The target is an AraC-like DNA-binding protein from Alcaligenaceae.

Target sequence: MLGQPHNYREALLHNAPTPQPAYITRAQDYIAEHCGQPITINDIAAHAAISVRSLHAGFQHYHGTTPMAYLKLVRLQRVREELLRARASNTQTSVTQVALDWGFSHFGHFSNAYRRQFNELPSQTLRG

Starting minibinder sequence: GPSAAELRRLHERYLEEDLEEVRREARERRGSPEAADDFFRRLRDQFMERLGRLVDDPQALDDEFLEAMDRMEREYERLMNQ

Co-folded model of the target and the binder:
């Protein structure tokens, strides 16, 4: 079994962004712009102008994750941002509709992922 | 925000999709199909009974759905850890 790269710990200690190839940036930008749509790994790879296999390898090397897991993380962040805005403005908001709007079609999976990521339920974010 | 009718349709769709996924996973893990079906029927009945009491209040419908999904997740974890 191959060991983990030594550079990961050093990057954390310096608290600086790790330089990354342009195709990773293109993929992240595409995800950020289109995360509310039912995009696929093929869509992301095509926009980044790279094969699916190379995209996976790059995301694993530079971020320790997969492109689809990164997409899921971005979606969770967008739901949270929307819920916080709704709380601040006293806007009547449905957590289930917000989750759907950001691409979550399986609510049990969304709710569990949200709690794991933010250590609270989406309804707790909305109500404070 | 969505009307009570719109939320009921959305909640029903989520429930169907989530329950089908949980049913499929339980079958793949050597679960009894009958036990999985019984579990999901009971959960659906509990949810529909509570939902019926809140028909015209969109906020209460959404809150009830969120609570039901949390209970479903806890019961699913209990079932899969037997």

Every structure here, and every verdict on whether binding rises, falls or holds, is computed rather than measured.

Q: What do E17Q in helix 1 and F65R in helix 3 do to the starting binder?

A: The modelled interaction gets weaker, so the starting design remains the incumbent, the best so far. Binder Phe65 rests against target Thr96 and Phe107, while Glu17 only grazes the target. The variant cannot be placed reliably. A charge at the nonpolar Phe65 contact is a plausible cause, but the substitutions are not tested separately.

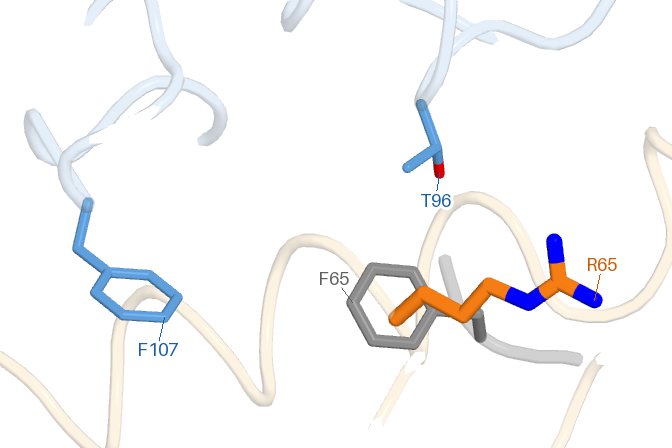
F65R beside target Thr96 and Phe107, with the old side chain gray, the new one orange and target residues blue. In every panel, a dashed line is a polar contact in that particular model; the discussion ignores those that don't recur across predictions.

Q: How does D62E, in helix 3, fare?

A: The modelled interaction gets much stronger, and this variant becomes the incumbent. Both acids hydrogen-bond to target Ser94, Thr96 and the backbone of Val95. Glutamate also reaches the Thr96 backbone, suggesting that its extra length fits the site better. Elsewhere, binder Tyr14 gains contact with target His106, while binder His11 loses its hydrogen bond to Thr96.

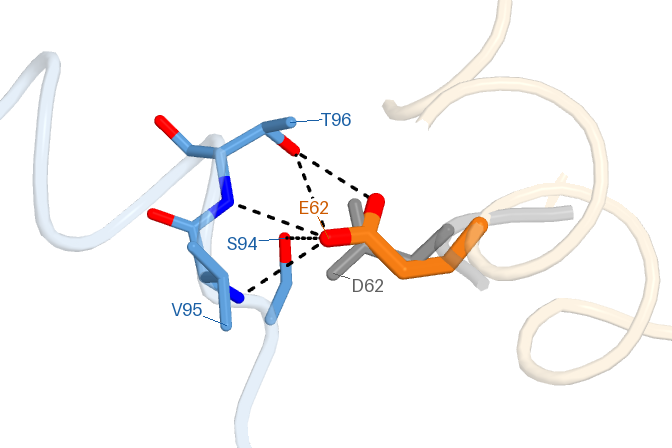
D62E with target Ser94, Val95 and Thr96.

Q: What follows from Y14R in helix 1?

A: A much weaker modelled interaction, and the variant is dropped. Binder Tyr14 lies against target residues including Leu100 and Phe107, and hydrogen-bonds to the backbone of Thr96, Leu100 and Phe104. Arginine yields no dependable complex, perhaps because its charge suits this partly hydrophobic patch poorly.

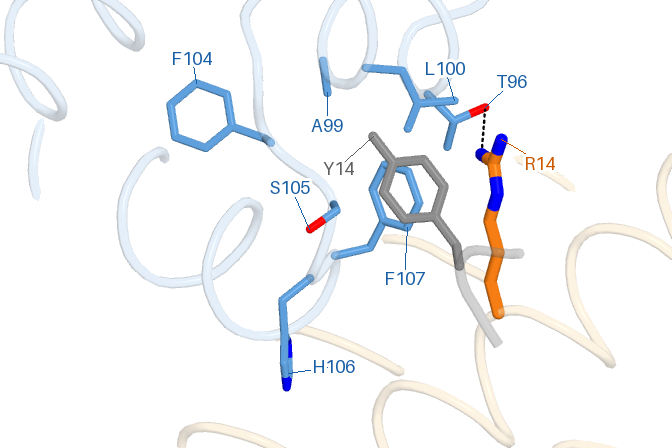
Y14R among target residues including Thr96, Leu100, Phe104 and Phe107.

Q: What about D18T, also in helix 1?

A: The modelled interaction weakens sharply, so Asp18 stays. This binder aspartate touches target His106 and Phe107 and hydrogen-bonds to the backbone of Phe107 and Gly108. A carboxylate is a good partner for backbone NH groups at the start of a helix. Neutral, branched threonine probably cannot fill that role, and the variant's placement is uncertain.

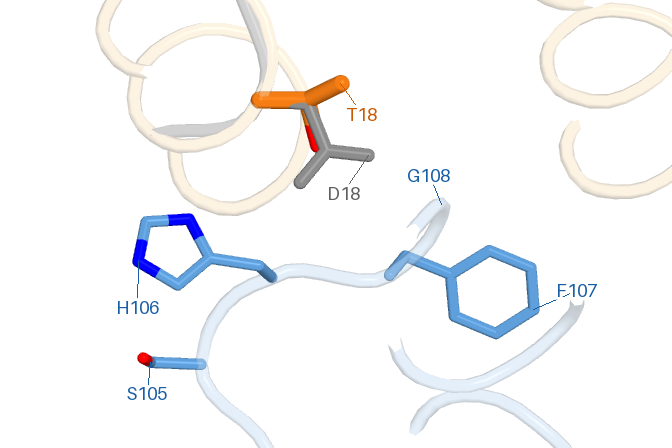
D18T laid onto the earlier design's pose, near target Ser105, His106, Phe107 and Gly108.

Q: How does F65L, in helix 3, compare with the incumbent?

A: Its modelled interaction is far weaker, and it is set aside. The binder's ring normally meets target Thr96 and Phe107, and with leucine no convincing arrangement emerges. Leucine is also nonpolar, so the ring's size or flat shape seems to matter.

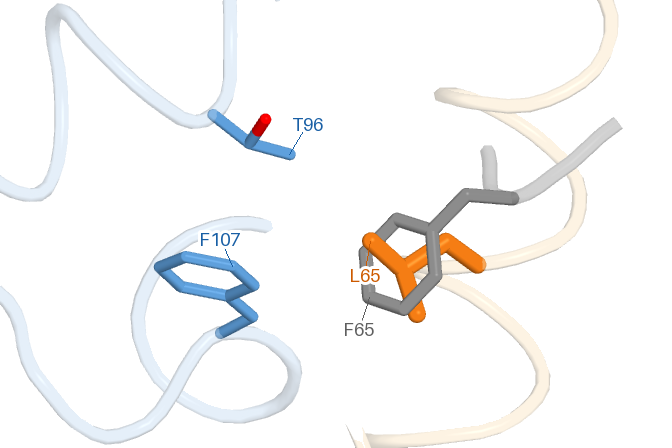
F65L next to target Thr96 and Phe107.

Q: What happens when Y14L in helix 1 comes with E73H in helix 3?

A: The modelled interaction gets stronger, and both are carried forward. Binder Leu14 gives up tyrosine's hydrogen bonds but still touches target Leu100 and Phe107. Binder His73 trades glutamate's hydrogen bond to target Asn112 for packing across Gly108, His109 and Asn112. Among other shifts, binder His11 regains its bond to target Thr96. Neither substitution can be credited alone, though the tyrosine hydroxyl appears dispensable in this pairing.

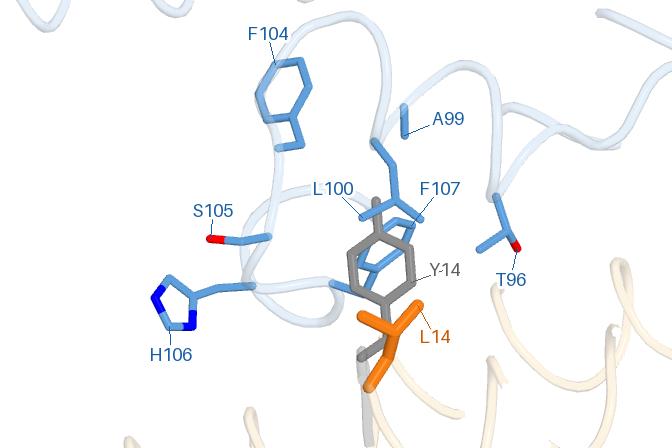
Y14L among target residues including Thr96, Leu100, Phe104 and Phe107.

Q: What does L66F do in helix 3?

A: It strengthens the modelled interaction and joins the incumbent. Binder Leu66 contacts target Val95 and Phe110, with a backbone hydrogen bond to Ser111. Phenylalanine keeps these and adds Thr96, Phe107 and Pro122. The larger ring probably fills this mostly hydrophobic pocket better, even though binder Leu14 loses touch with target Leu100.

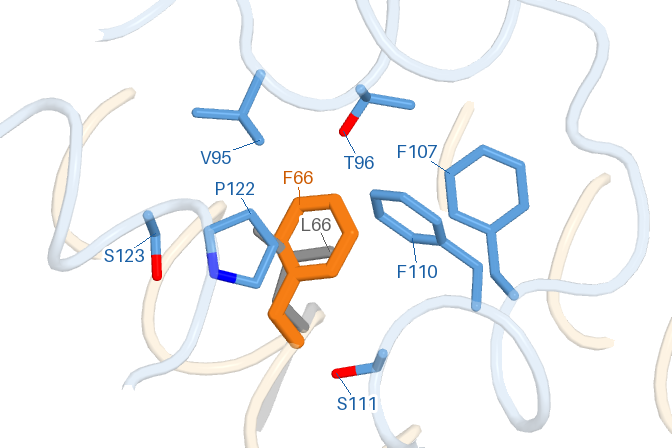
L66F with target residues including Val95, Thr96, Phe107, Phe110 and Pro122.

Q: What is the effect of S32D, in a binder loop?

A: The modelled interaction becomes much weaker, and Ser32 is retained. Neither side chain has a lasting contact with the target, yet the binder shifts. Its Pro2 leaves target Ser94 and its Leu10 leaves Thr96 and Leu100, while its Phe40 and Arg44 meet the target around Ser105 to Phe107. The contacts do not explain why it moves.

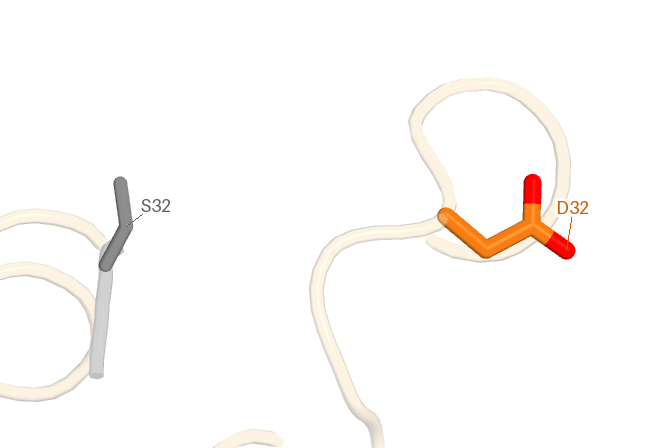
S32D with the old binder laid onto the new pose and no target residue near enough to draw.

Q: How do G1A at the amino terminus and D63E in helix 3 work out?

A: The modelled interaction is about the same, and neither is adopted. Binder Ala1 adds a contact with target Gln92. Binder Glu63 keeps aspartate's salt bridge to target Arg127 but loses its hydrogen bond to Ser123. These effects may be small, or they may cancel.

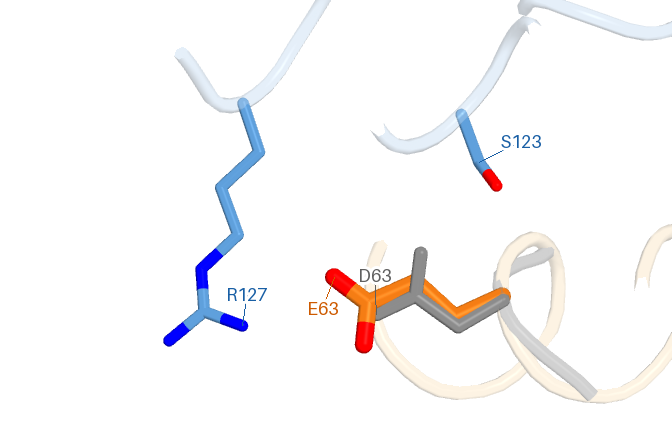
D63E beside target Ser123 and Arg127.

Q: What comes of pairing H11L and E21G in helix 1?

A: The pair greatly weakens the modelled interaction and is discarded. Binder His11 touches and hydrogen-bonds to target Thr96, which leucine merely brushes. Glycine removes binder Glu21's contact with target His106 and may loosen the helix. The binder's Pro2 and Leu10 also lose contacts. Either substitution, or both, could be responsible.

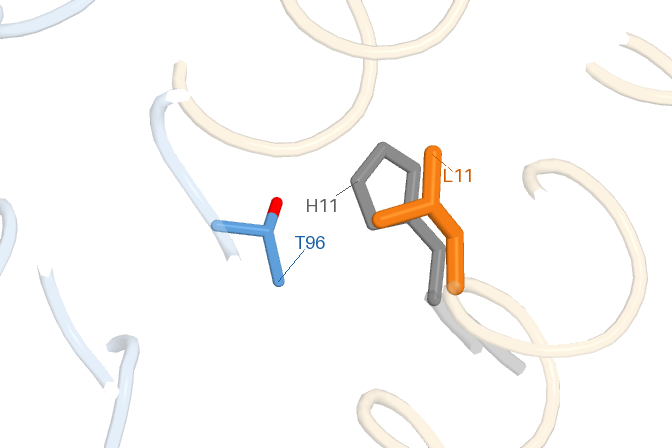
H11L next to target Thr96.

Q: And V22Y, in the same helix?

A: The modelled interaction gets stronger, giving a new incumbent. Binder Val22 makes no consistent contact with the target, whereas tyrosine reaches target His109. Binder Asp18 also regains its packing against target Phe107. The longer aromatic side chain seems to help by extending the interface.

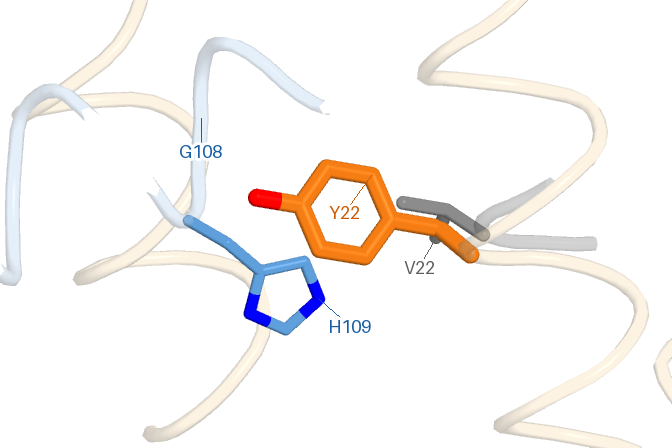
V22Y with target Gly108 and His109.

Q: What do E62L and D70M do together in helix 3?

A: They make the modelled interaction far weaker, so both acids stay. Binder Glu62 hydrogen-bonds along target Ser94 to Thr96, while binder Asp70 hydrogen-bonds to target Asn112 and forms a salt bridge with Arg115. Nonpolar side chains cannot reproduce those bonds, which may be why no trustworthy complex appears. The cost of each substitution is unknown.

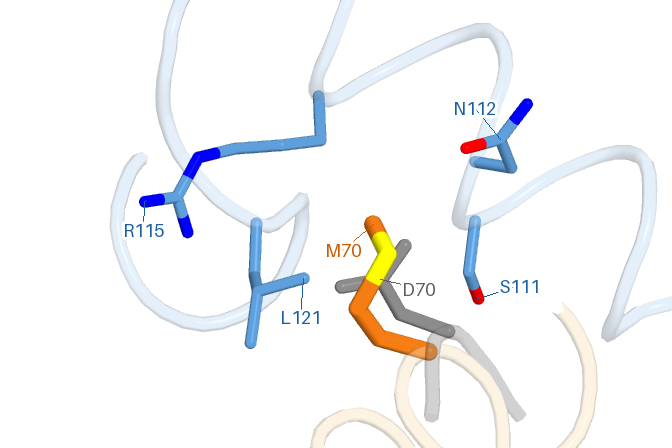
D70M among target Ser111, Asn112, Arg115 and Leu121.

Q: How does F66A, in helix 3, turn out?

A: The modelled interaction gets weaker, and the incumbent stands. Binder Phe66 nestles among target Val95, Thr96, Phe107, Phe110 and Pro122, whereas alanine only skims Ser111, Leu121 and Ser123, presumably leaving the pocket unfilled. Binder Asp63 also loses its hydrogen bond to target Ser123.

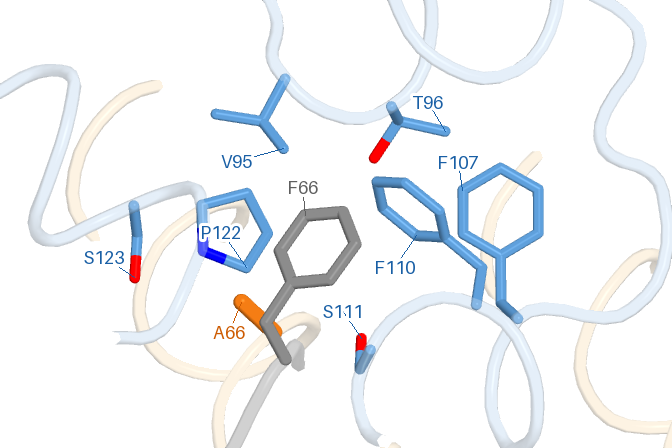
F66A with target residues including Val95, Phe107, Phe110 and Pro122.

Q: What about F66R at that position?

A: The modelled interaction is much weaker, and Phe66 remains. The variant has no reliable placement, so its contacts cannot be read. A reasonable inference is that bringing a charge into this hydrophobic pocket costs more than underfilling it.

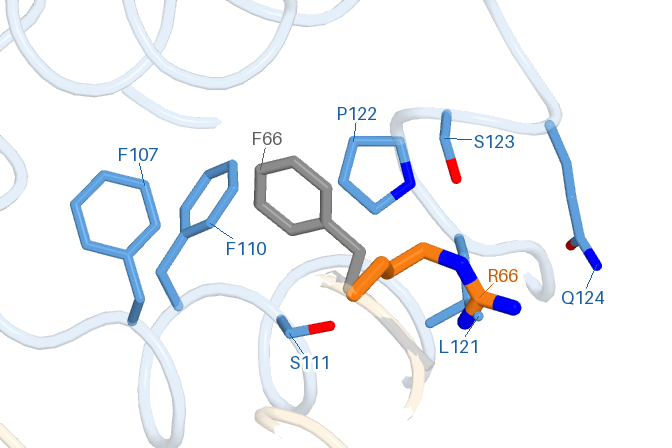
F66R laid onto the earlier design's pose, near target residues including Phe107, Phe110, Ser111 and Pro122.

Q: What does F65N do, one position earlier in helix 3?

A: It weakens the modelled interaction and is not kept. Binder Phe65 leans on target Phe107, while asparagine holds no stable contact. The binder's His11 and Asp63 also lose contacts, although its Glu62 gains a salt bridge to target Arg127. Loss of the ring fits every setback at position 65, but does not explain why leucine, in an earlier incumbent, costs more.

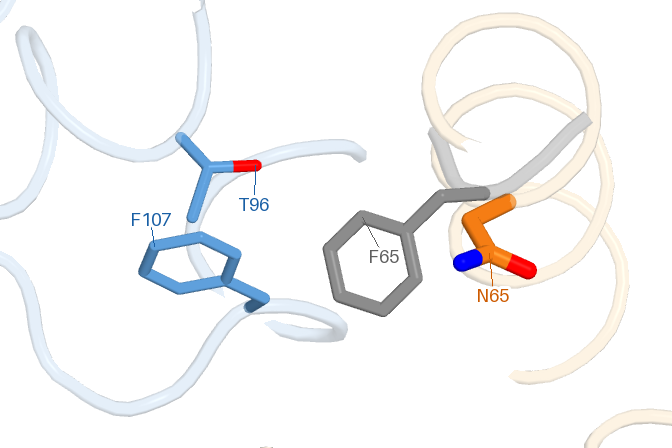
F65N beside target Thr96 and Phe107.

Q: How does H11Q, in helix 1, compare?

A: The modelled interaction is essentially unchanged, and His11 stays. Glutamine keeps the hydrogen bond to target Thr96 without histidine's packing. Binder Leu14 recovers contact with target Leu100, while binder Glu62 lets go of target Ser94. The hydrogen bond may matter more than the ring at position 11.

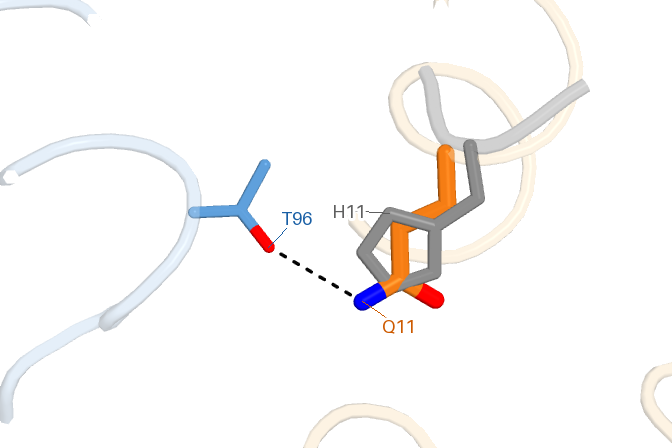
H11Q with target Thr96.

Q: What results from D70Y in helix 3?

A: The modelled interaction holds about level, so the incumbent is retained. Tyrosine lies against target Ser111, Asn112, Arg115 and Leu121, without aspartate's hydrogen bond or salt bridge. Binder Phe66 loses its backbone bond to Ser111, but binder Arg74 no longer sits near the like-charged Arg115. Packing and reduced repulsion may offset the lost bonds.

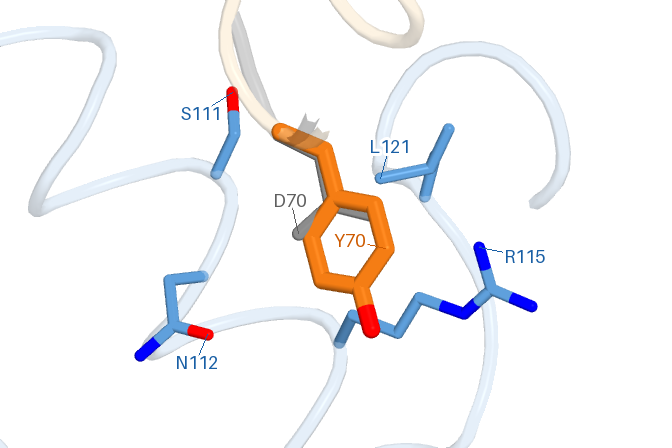
D70Y among target Ser111, Asn112, Arg115 and Leu121.

Q: What does E25L do in helix 1?

A: The modelled interaction gets much weaker, and the variant is rejected. Binder Glu25 hydrogen-bonds to target His109, which a leucine side chain cannot do, and the variant's position on the target is unresolved. That bond may help orient the helix, though it may not account for the whole loss.

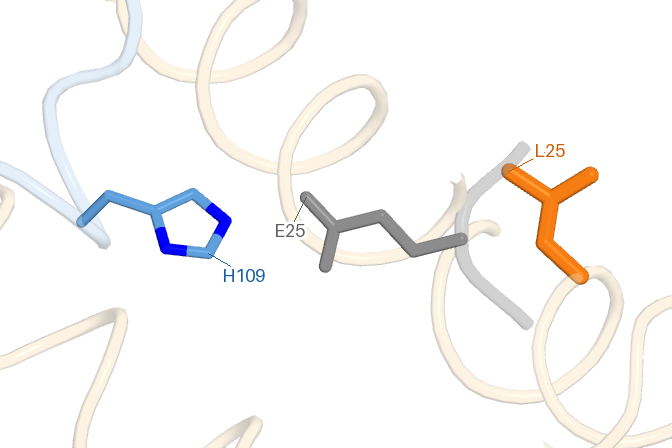
E25L laid onto the earlier design's pose, beside target His109.

The best design overall is the V22Y variant, which also carries D62E, Y14L, E73H and L66F. Its modelled interaction is much stronger than the starting design's, and its interface is predicted with confidence.

Final sequence: GPSAAELRRLHERLLEEDLEEYRREARERRGSPEAADDFFRRLRDQFMERLGRLVDDPQALEDEFFEAMDRMHREYERLMNQ

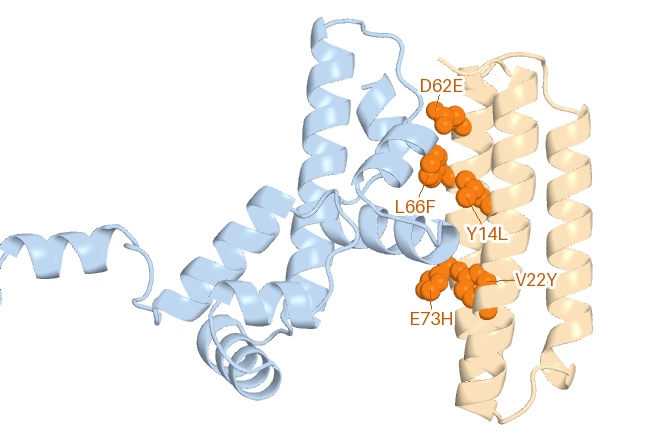
The whole final complex, with the target pale blue, the binder pale orange and side chains that differ from the start as orange spheres.

The predictions favor a nonpolar core around target Phe107, built from binder Leu14, Phe65, Phe66 and Met69. Phenylalanine does best of the residues tried at both 65 and 66. Beside this core, they favor binder Tyr22 against target His109, with His73 nearby, although His73 and Leu14 are supported only as a pair.

They also favor well-placed acids on the binder: Glu62 for target Ser94 to Thr96, Asp18 for the target backbone at Phe107 and Gly108, and Glu25 for target His109. There is more latitude at binder position 11, where histidine or glutamine supplies a hydrogen bond, and at 70, which takes aspartate or tyrosine. At 63, either acid reaches target Arg127.

The predictions argue against arginine in the core, smaller side chains at binder positions 65 and 66, and the neutral replacements tried for Asp18 and Glu25. They also disfavor the pairs E62L with D70M and H11L with E21G, as well as aspartate at loop position 32, even though it lies outside the interface.